A surface that sets arginines beside small and medium-sized hydrophobic side chains poses a mixed chemical problem: a binder must cover the nonpolar groups while accommodating long, charged neighbours that are costly to remove from water. Ferrous iron transport protein A from Actinomadura presented such a site to a 124-residue nanobody. All structures and effects on binding described here were computed rather than measured.

The target sequence was: MTAQTVTEQTTDEPETDKGVATIPGAQLRLGDVIDYPHGPAAITEMAALGYLTDALGPGSVVIKHARRAPRAIAGAQDVQVLLPRPREVA

The starting nanobody, numbered sequentially along its chain, was: QVQLQESGGGLVQAGGSLRLSCAASGRNAVLLTMGWFRQAPGKEREFVAAVNWLLDRTYYADSVKGRFTISRDNAKNTVFLQMNSLKPEDTAVYYCAGSSEALEELRPSDFEYWGKGTQVTVSS

This is the structural model for those sequences.
Amino acid sequence: MTAQTVTEQTTDEPETDKGVATIPGAQLRLGDVIDYPHGPAAITEMAALGYLTDALGPGSVVIKHARRAPRAIAGAQDVQVLLPRPREVA
Amino acid sequence: QVQLQESGGGLVQAGGSLRLSCAASGRNAVLLTMGWFRQAPGKEREFVAAVNWLLDRTYYADSVKGRFTISRDNAKNTVFLQMNSLKPEDTAVYYCAGSSEALEELRPSDFEYWGKGTQVTVSS
Repeated sequence: MTAQTVTEQTTDEPETDKGVATIPGAQLRLGDVIDYPHGPAAITEMAALGYLTDALGPGSVVIKHARRAPRAIAGAQDVQVLLPRPREVA
Repeated sequence: QVQLQESGGGLVQAGGSLRLSCAASGRNAVLLTMGWFRQAPGKEREFVAAVNWLLDRTYYADSVKGRFTISRDNAKNTVFLQMNSLKPEDTAVYYCAGSSEALEELRPSDFEYWGKGTQVTVSS
């Protein structure tokens, strides 16, 4: 098995290209657009608060959307987000 | 799936006290706001009290201020309503309600989860 069998990284990533992906709350980023039943909303702020992480598990966050109250997402909670996702900011 | 279970309702004489409890179970959503509504026969459901865990604030309807106290045990995801100096007008079904949002406006439509209700009857 030499260079010719190499290439999952060179062909495609196994992603759903349907405009929506399901990810755990622990993988949310600023700018992700959550696909709520009432309509999509972009994450404009995020914070990890220690006392909420102790209660909700690792990777849990408080998020904000424009003109909406802050909301907690457990790290293990499945979240539907629109594709493409924002790039990580360096 | 979050489920809310009320307990502590019953029959009590006017001037007496009751303590309601509401336990939230399930792990898929966090309830930053928990509270109580009530509905008497023939009346609309009305707000009683709520606690906002993120803002560390409590809220009360004017009709219950000074008599009712809401508290929350965050480690157990449980909210309590201590009802003192009960009046016949307090007779209603009391509903526990919860939201994953840190609500400051406390309309029934802002709450995502509801208990089945517990009857409180205050006799004179």

In the starting model, binder V30 and L32 in CDR1 both lay against target A72, while W53 in CDR2 rested on the target's helical Y51, L52 and A55, and binder L54 met target P70. In CDR3, S100 and A102 made backbone-to-backbone hydrogen bonds with target A72 and P70, respectively. Binder E101 formed a salt bridge with target R68, and binder E112 another with target R71.

The first round introduced R27S+L54I into the binder, and one would expect this variant to bind more weakly than the starting design. Binder R27 had no stable contact, whereas L54 lay against target P70, so the altered branching at position 54 was a plausible cause. The variant could not be placed reliably, however, and the starting design remained the current lead.

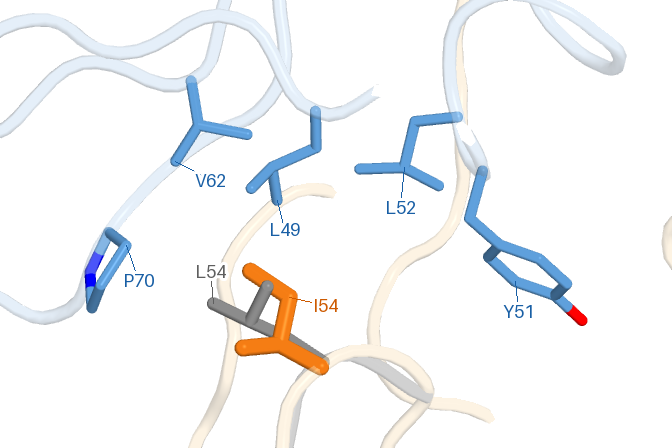
Binder L54I near target L52, V62 and P70, with the old side chain in gray, the new one in orange and target residues in blue. These views use one predicted model apiece and draw its polar contacts as dashes; the text counts only contacts that most of the models share.

In the second round, L32V+S100Q seemed inconsequential for predicted binding. The shorter valine kept target A72 but lost L52 and R71. Glutamine still hydrogen-bonded to target R71 and also lay against it, although the backbone bond to A72 disappeared. Binder W53 gained target L56, and binder L54 moved from target P70 to V62. These gains and losses may have cancelled, and the pair was not retained.

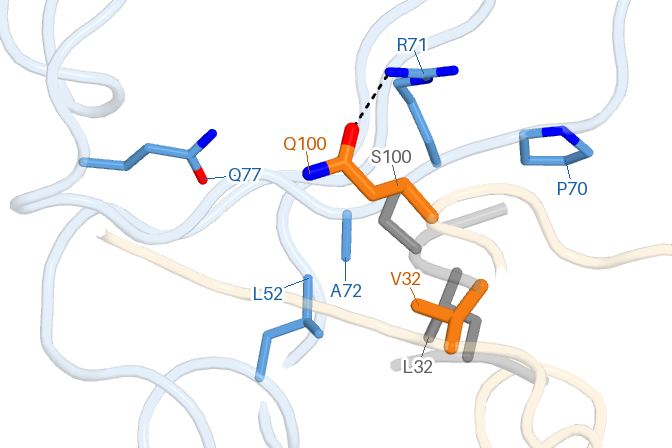
Binder S100Q and L32V beside target L52, R71 and A72.

With L32K+E101Y, the modelled binder appeared to hold the target far less tightly. Lysine put a charge where leucine had contacted target L52, R71 and A72, and tyrosine removed the charge that had paired with target R68. Either could have been costly, but no dependable structure emerged to distinguish them.

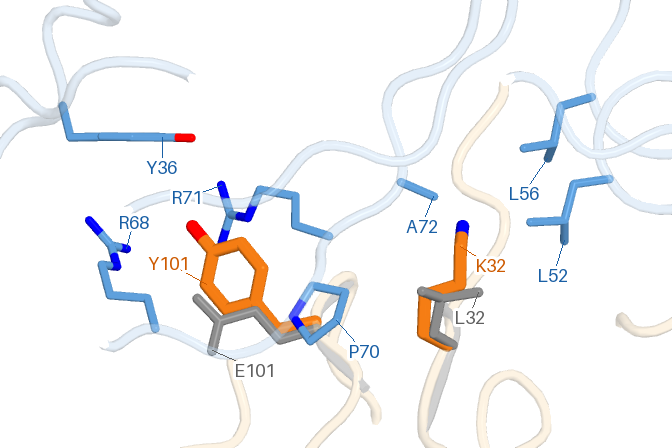
Binder E101Y and L32K, overlaid on the earlier design's pose, near target L52, R68, R71 and A72.

In round four, V30I+E101I made predicted binding weaker. The pair enlarged a side chain already touching target L56 and A72 and removed the acidic partner of target R68. The variant's position on the target was uncertain, leaving the cause unresolved and the current lead unchanged.

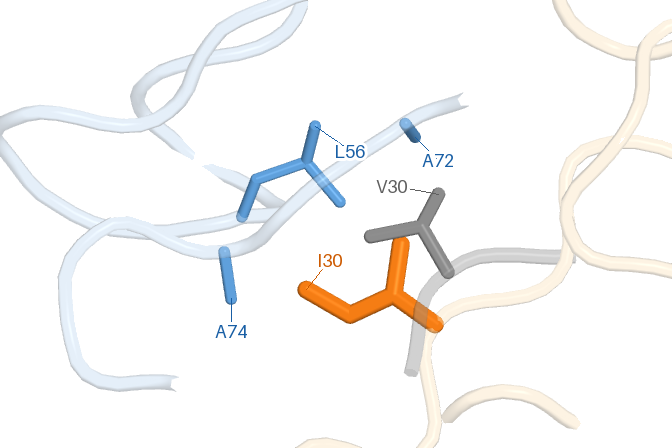
Binder V30I beside target L56, A72 and A74.

Computationally, the binder carrying S100A bound favorably compared with the current lead, and replaced it. Alanine preserved the backbone bond to target A72 and exchanged serine's hydrogen bond to target R71 for packing against that residue. Arginine has a nonpolar stem beneath its charged tip, and a methyl group may have suited it while avoiding the cost of partly burying a hydroxyl.

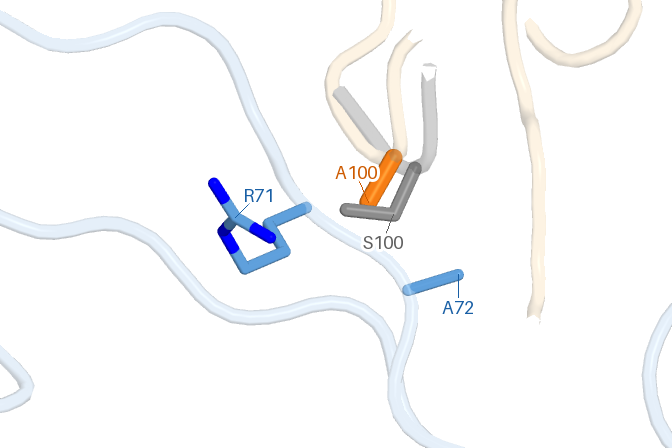
Binder S100A beside target R71 and A72.

Round six tested L54F+E101K, which, according to the model, probably lowered affinity greatly. In the current lead, binder E101 bridged both target R68 and R71, and binder L54 touched target P70. No reliable arrangement was found for the variant, so neither the reversed charge nor the bulkier ring could be singled out, and both were discarded.

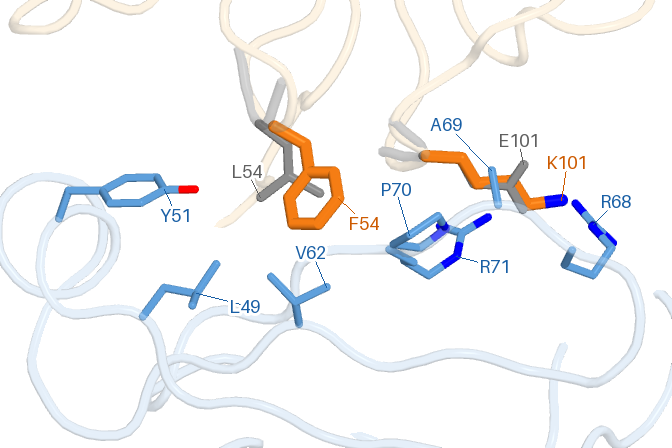
Binder L54F and E101K, overlaid on the earlier design's pose, near target V62, R68, P70 and R71.

One would expect the next variant, V30A+E101R, to bind about as tightly as the current lead. Alanine gave up target L56, kept A72 and A74, and gained I73. Arginine still lay against target R71, but both salt bridges from position 101 vanished, as did that from binder E112. The pair was not kept, but it suggested that a positive charge at 101 was tolerable in some settings, making repulsion an incomplete explanation for round six.

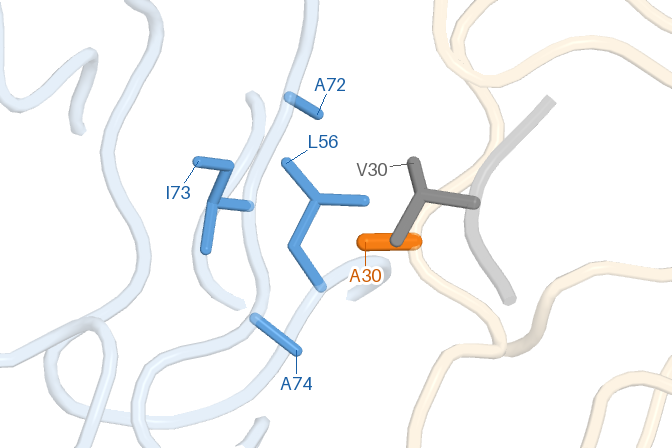
Binder V30A beside target L56, A72, I73 and A74.

Placed alone in the current lead in round eight, L32I seemed unfavorable to predicted binding and was dropped. Both isomers contacted target R71 and A72, so the contacts did not explain the difference.

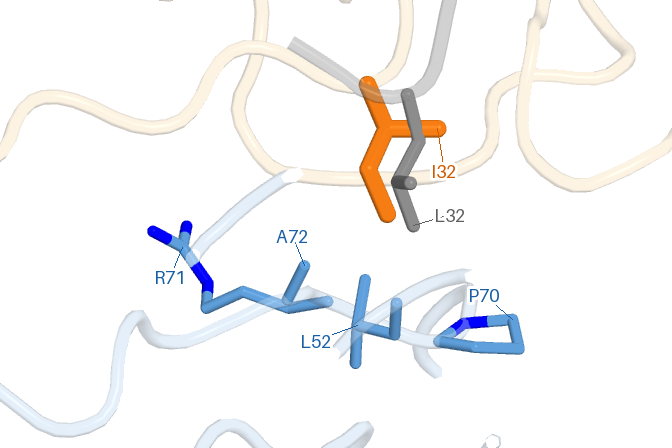
Binder L32I near target L52, P70, R71 and A72.

With W53V+E101F, the binder appeared in the model to bind about as tightly as before. Tryptophan had rested on target L52 and A55, whereas valine only grazed Y51. Phenylalanine lay against target A69 and R71 in place of the glutamate's salt bridges, and binder A100 and E112 lost their contacts with target R71. Aromatic packing may have offset these losses, but the current lead stood.

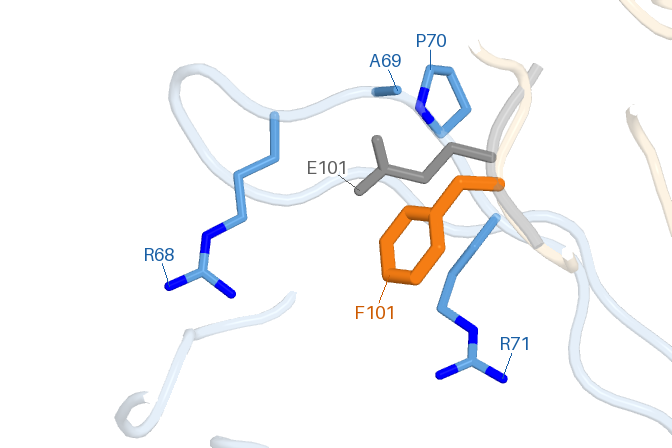
Binder E101F beside target R68, A69, P70 and R71.

In round ten, A100G+E101N made computed binding much weaker. The pair removed both the methyl group that touched target R71 and the charge that engaged R68 and R71. Weakening two adjacent contacts while making the backbone more flexible may have unsettled CDR3, although the rejected variant yielded no trustworthy structure to confirm this.

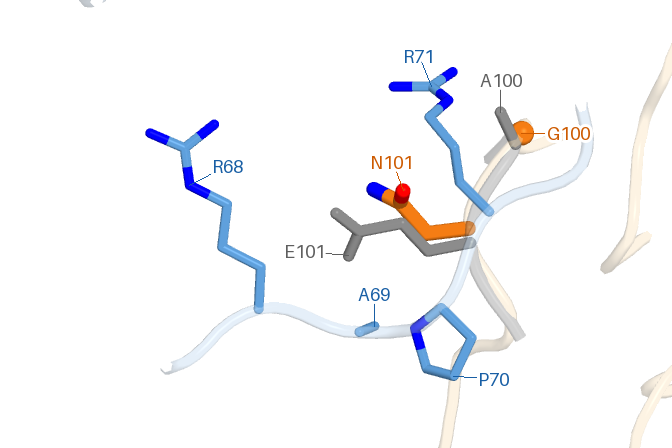
Binder E101N and A100G near target R68, A69, P70 and R71.

The binder carrying A29V+E101W compared favorably with the current lead in the calculations, and both substitutions were carried forward. Position 29, previously without a stable contact, now brushed target A74 and Q77. Tryptophan spread across target Y36, H65, R68, A69 and R71, while the salt bridges from binder positions 101 and 112 and the packing of binder A100 were lost. An indole ring can lie against both aromatic and arginine side chains, so its broad coverage plausibly outweighed those losses, although its effect was not separated from that of A29V.

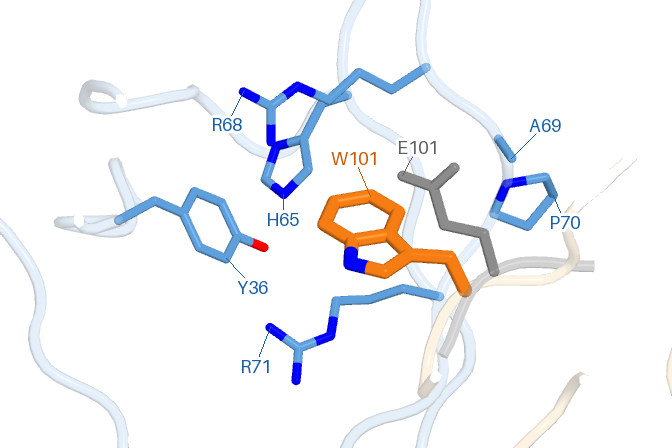
Binder E101W among target Y36, H65, R68, A69 and R71.

According to the model, L32P+A100T in round twelve probably lowered affinity. Proline only grazed target A72, where leucine had contacted both R71 and A72. Threonine gained a hydrogen bond to target R71 but lost the backbone bond to A72. Both substitutions thus loosened contact with the same target strand, a likely reason for the decline, and neither was kept.

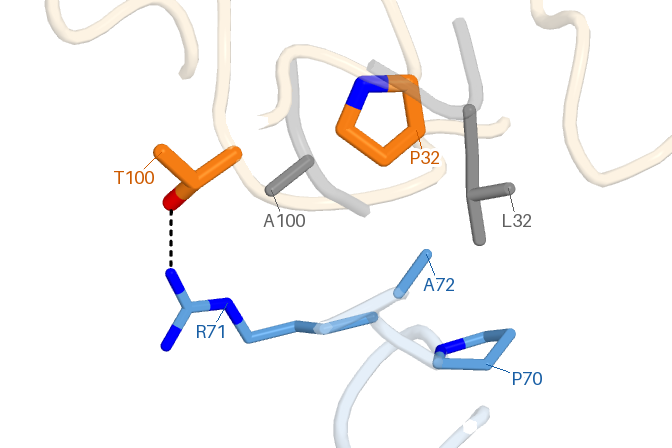
Binder L32P and A100T beside target P70, R71 and A72.

Round thirteen introduced V30G+S99T, and one would expect this variant to bind far more tightly than the current lead, which it replaced. Valine had contacted target L56, A72 and A74, whereas glycine only skimmed the first two, and position 99 made no stable contact before or after. Elsewhere, binder A100 regained its packing against target R71, and binder E112 its salt bridge. The benefit was therefore probably indirect, perhaps through the way CDR1 and CDR3 settled, and could not be assigned to either substitution.

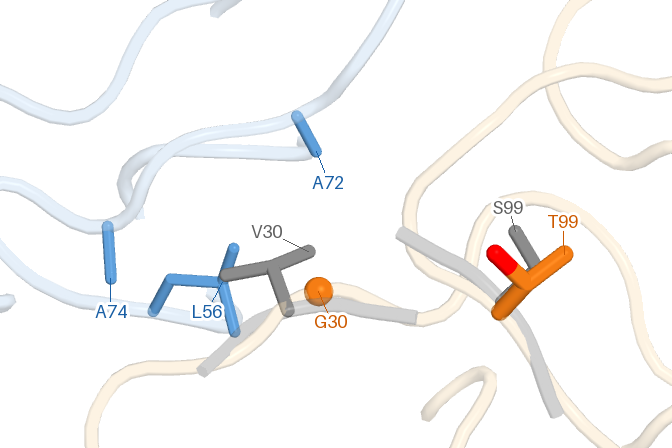
Binder V30G and S99T with target L56, A72 and A74.

When L32I was tried in this new background, it seemed unfavorable to predicted binding and was set aside. Isoleucine kept target A72 but lost R71. Leucine's shape may have reached the arginine better, although valine had lost the same contact without a net penalty when accompanied by S100Q.

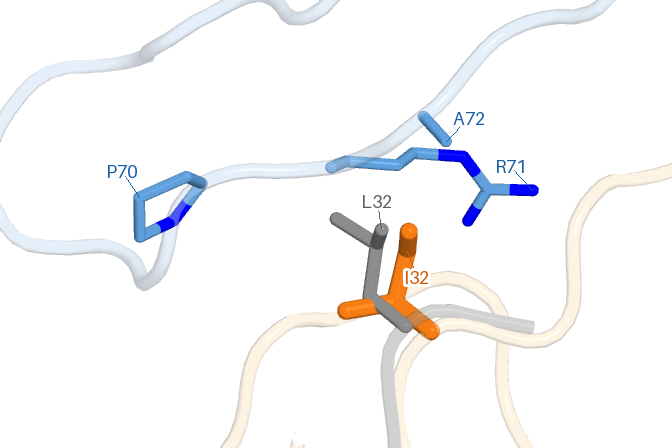
Binder L32I beside target P70, R71 and A72.

With A100I, in round fifteen, the modelled binder appeared to bind far less tightly than the current lead. Isoleucine still touched target R71, but the backbone bond to A72 and the salt bridge from binder E112 were lost. Bulk branching close to the backbone may have pushed the chains apart. Threonine, similarly branched, had also lost that bond in a poorer variant, whereas the more flexible glutamine may have compensated for its loss.

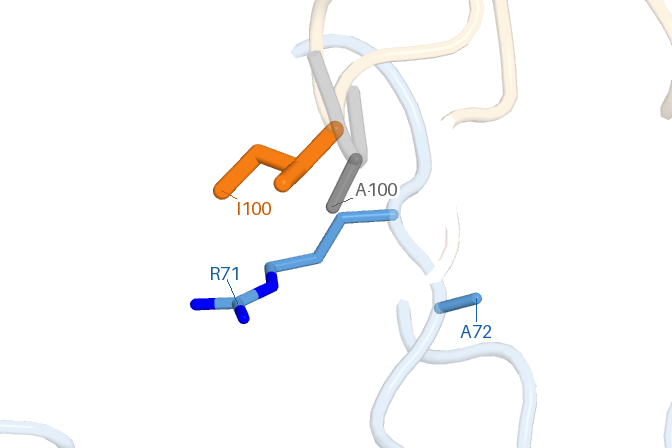
Binder A100I beside target R71 and A72.

In round sixteen, A100G made predicted binding weaker, so alanine stayed. Glycine preserved the backbone bond to target A72 but no longer touched R71, and a contact gained between binder W53 and target A55 apparently did not compensate. Alanine's methyl group probably supplied both packing and backbone restraint.

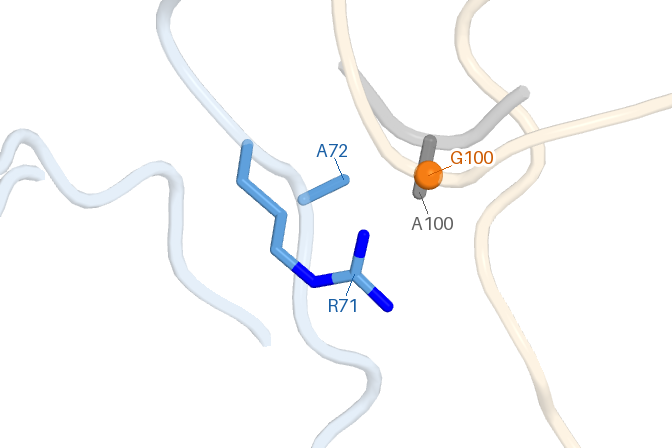
Binder A100G beside target R71 and A72.

The best design overall was that of round thirteen, which carried A29V+V30G+S99T+S100A+E101W and was predicted to bind far better than the starting nanobody, with a confidently modelled interface.

Its sequence was: QVQLQESGGGLVQAGGSLRLSCAASGRNVGLLTMGWFRQAPGKEREFVAAVNWLLDRTYYADSVKGRFTISRDNAKNTVFLQMNSLKPEDTAVYYCAGTAWALEELRPSDFEYWGKGTQVTVSS

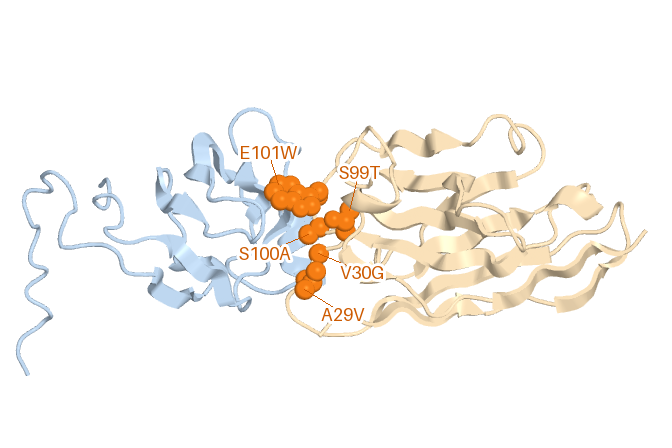
The whole final complex, with the target in pale blue, the binder in pale orange and side chains that differ from the start as orange spheres.

Taken together, the predictions favored a binder that held target P70, R71 and A72 closely, through backbone hydrogen bonds from binder A100 and A102 and a salt bridge from E112. At binder position 100, alanine did better than serine, glycine or isoleucine. At 101, the favored design carried a broad aromatic side chain reaching target Y36 and H65, so a negative charge was not essential there despite the nearby arginines. Leucine was preferred at 32, while binder W53 and L54 covered target Y51, L52, V62 and P70, and binder N28 met target A76 and Q77. Binder V29 with W101, and G30 with T99, were supported only as pairs. The predictions argued most directly against isoleucine at 32 or 100 and glycine at 100, and more tentatively, from paired substitutions, against lysine or proline at 32 and against replacing L54 with isoleucine or phenylalanine.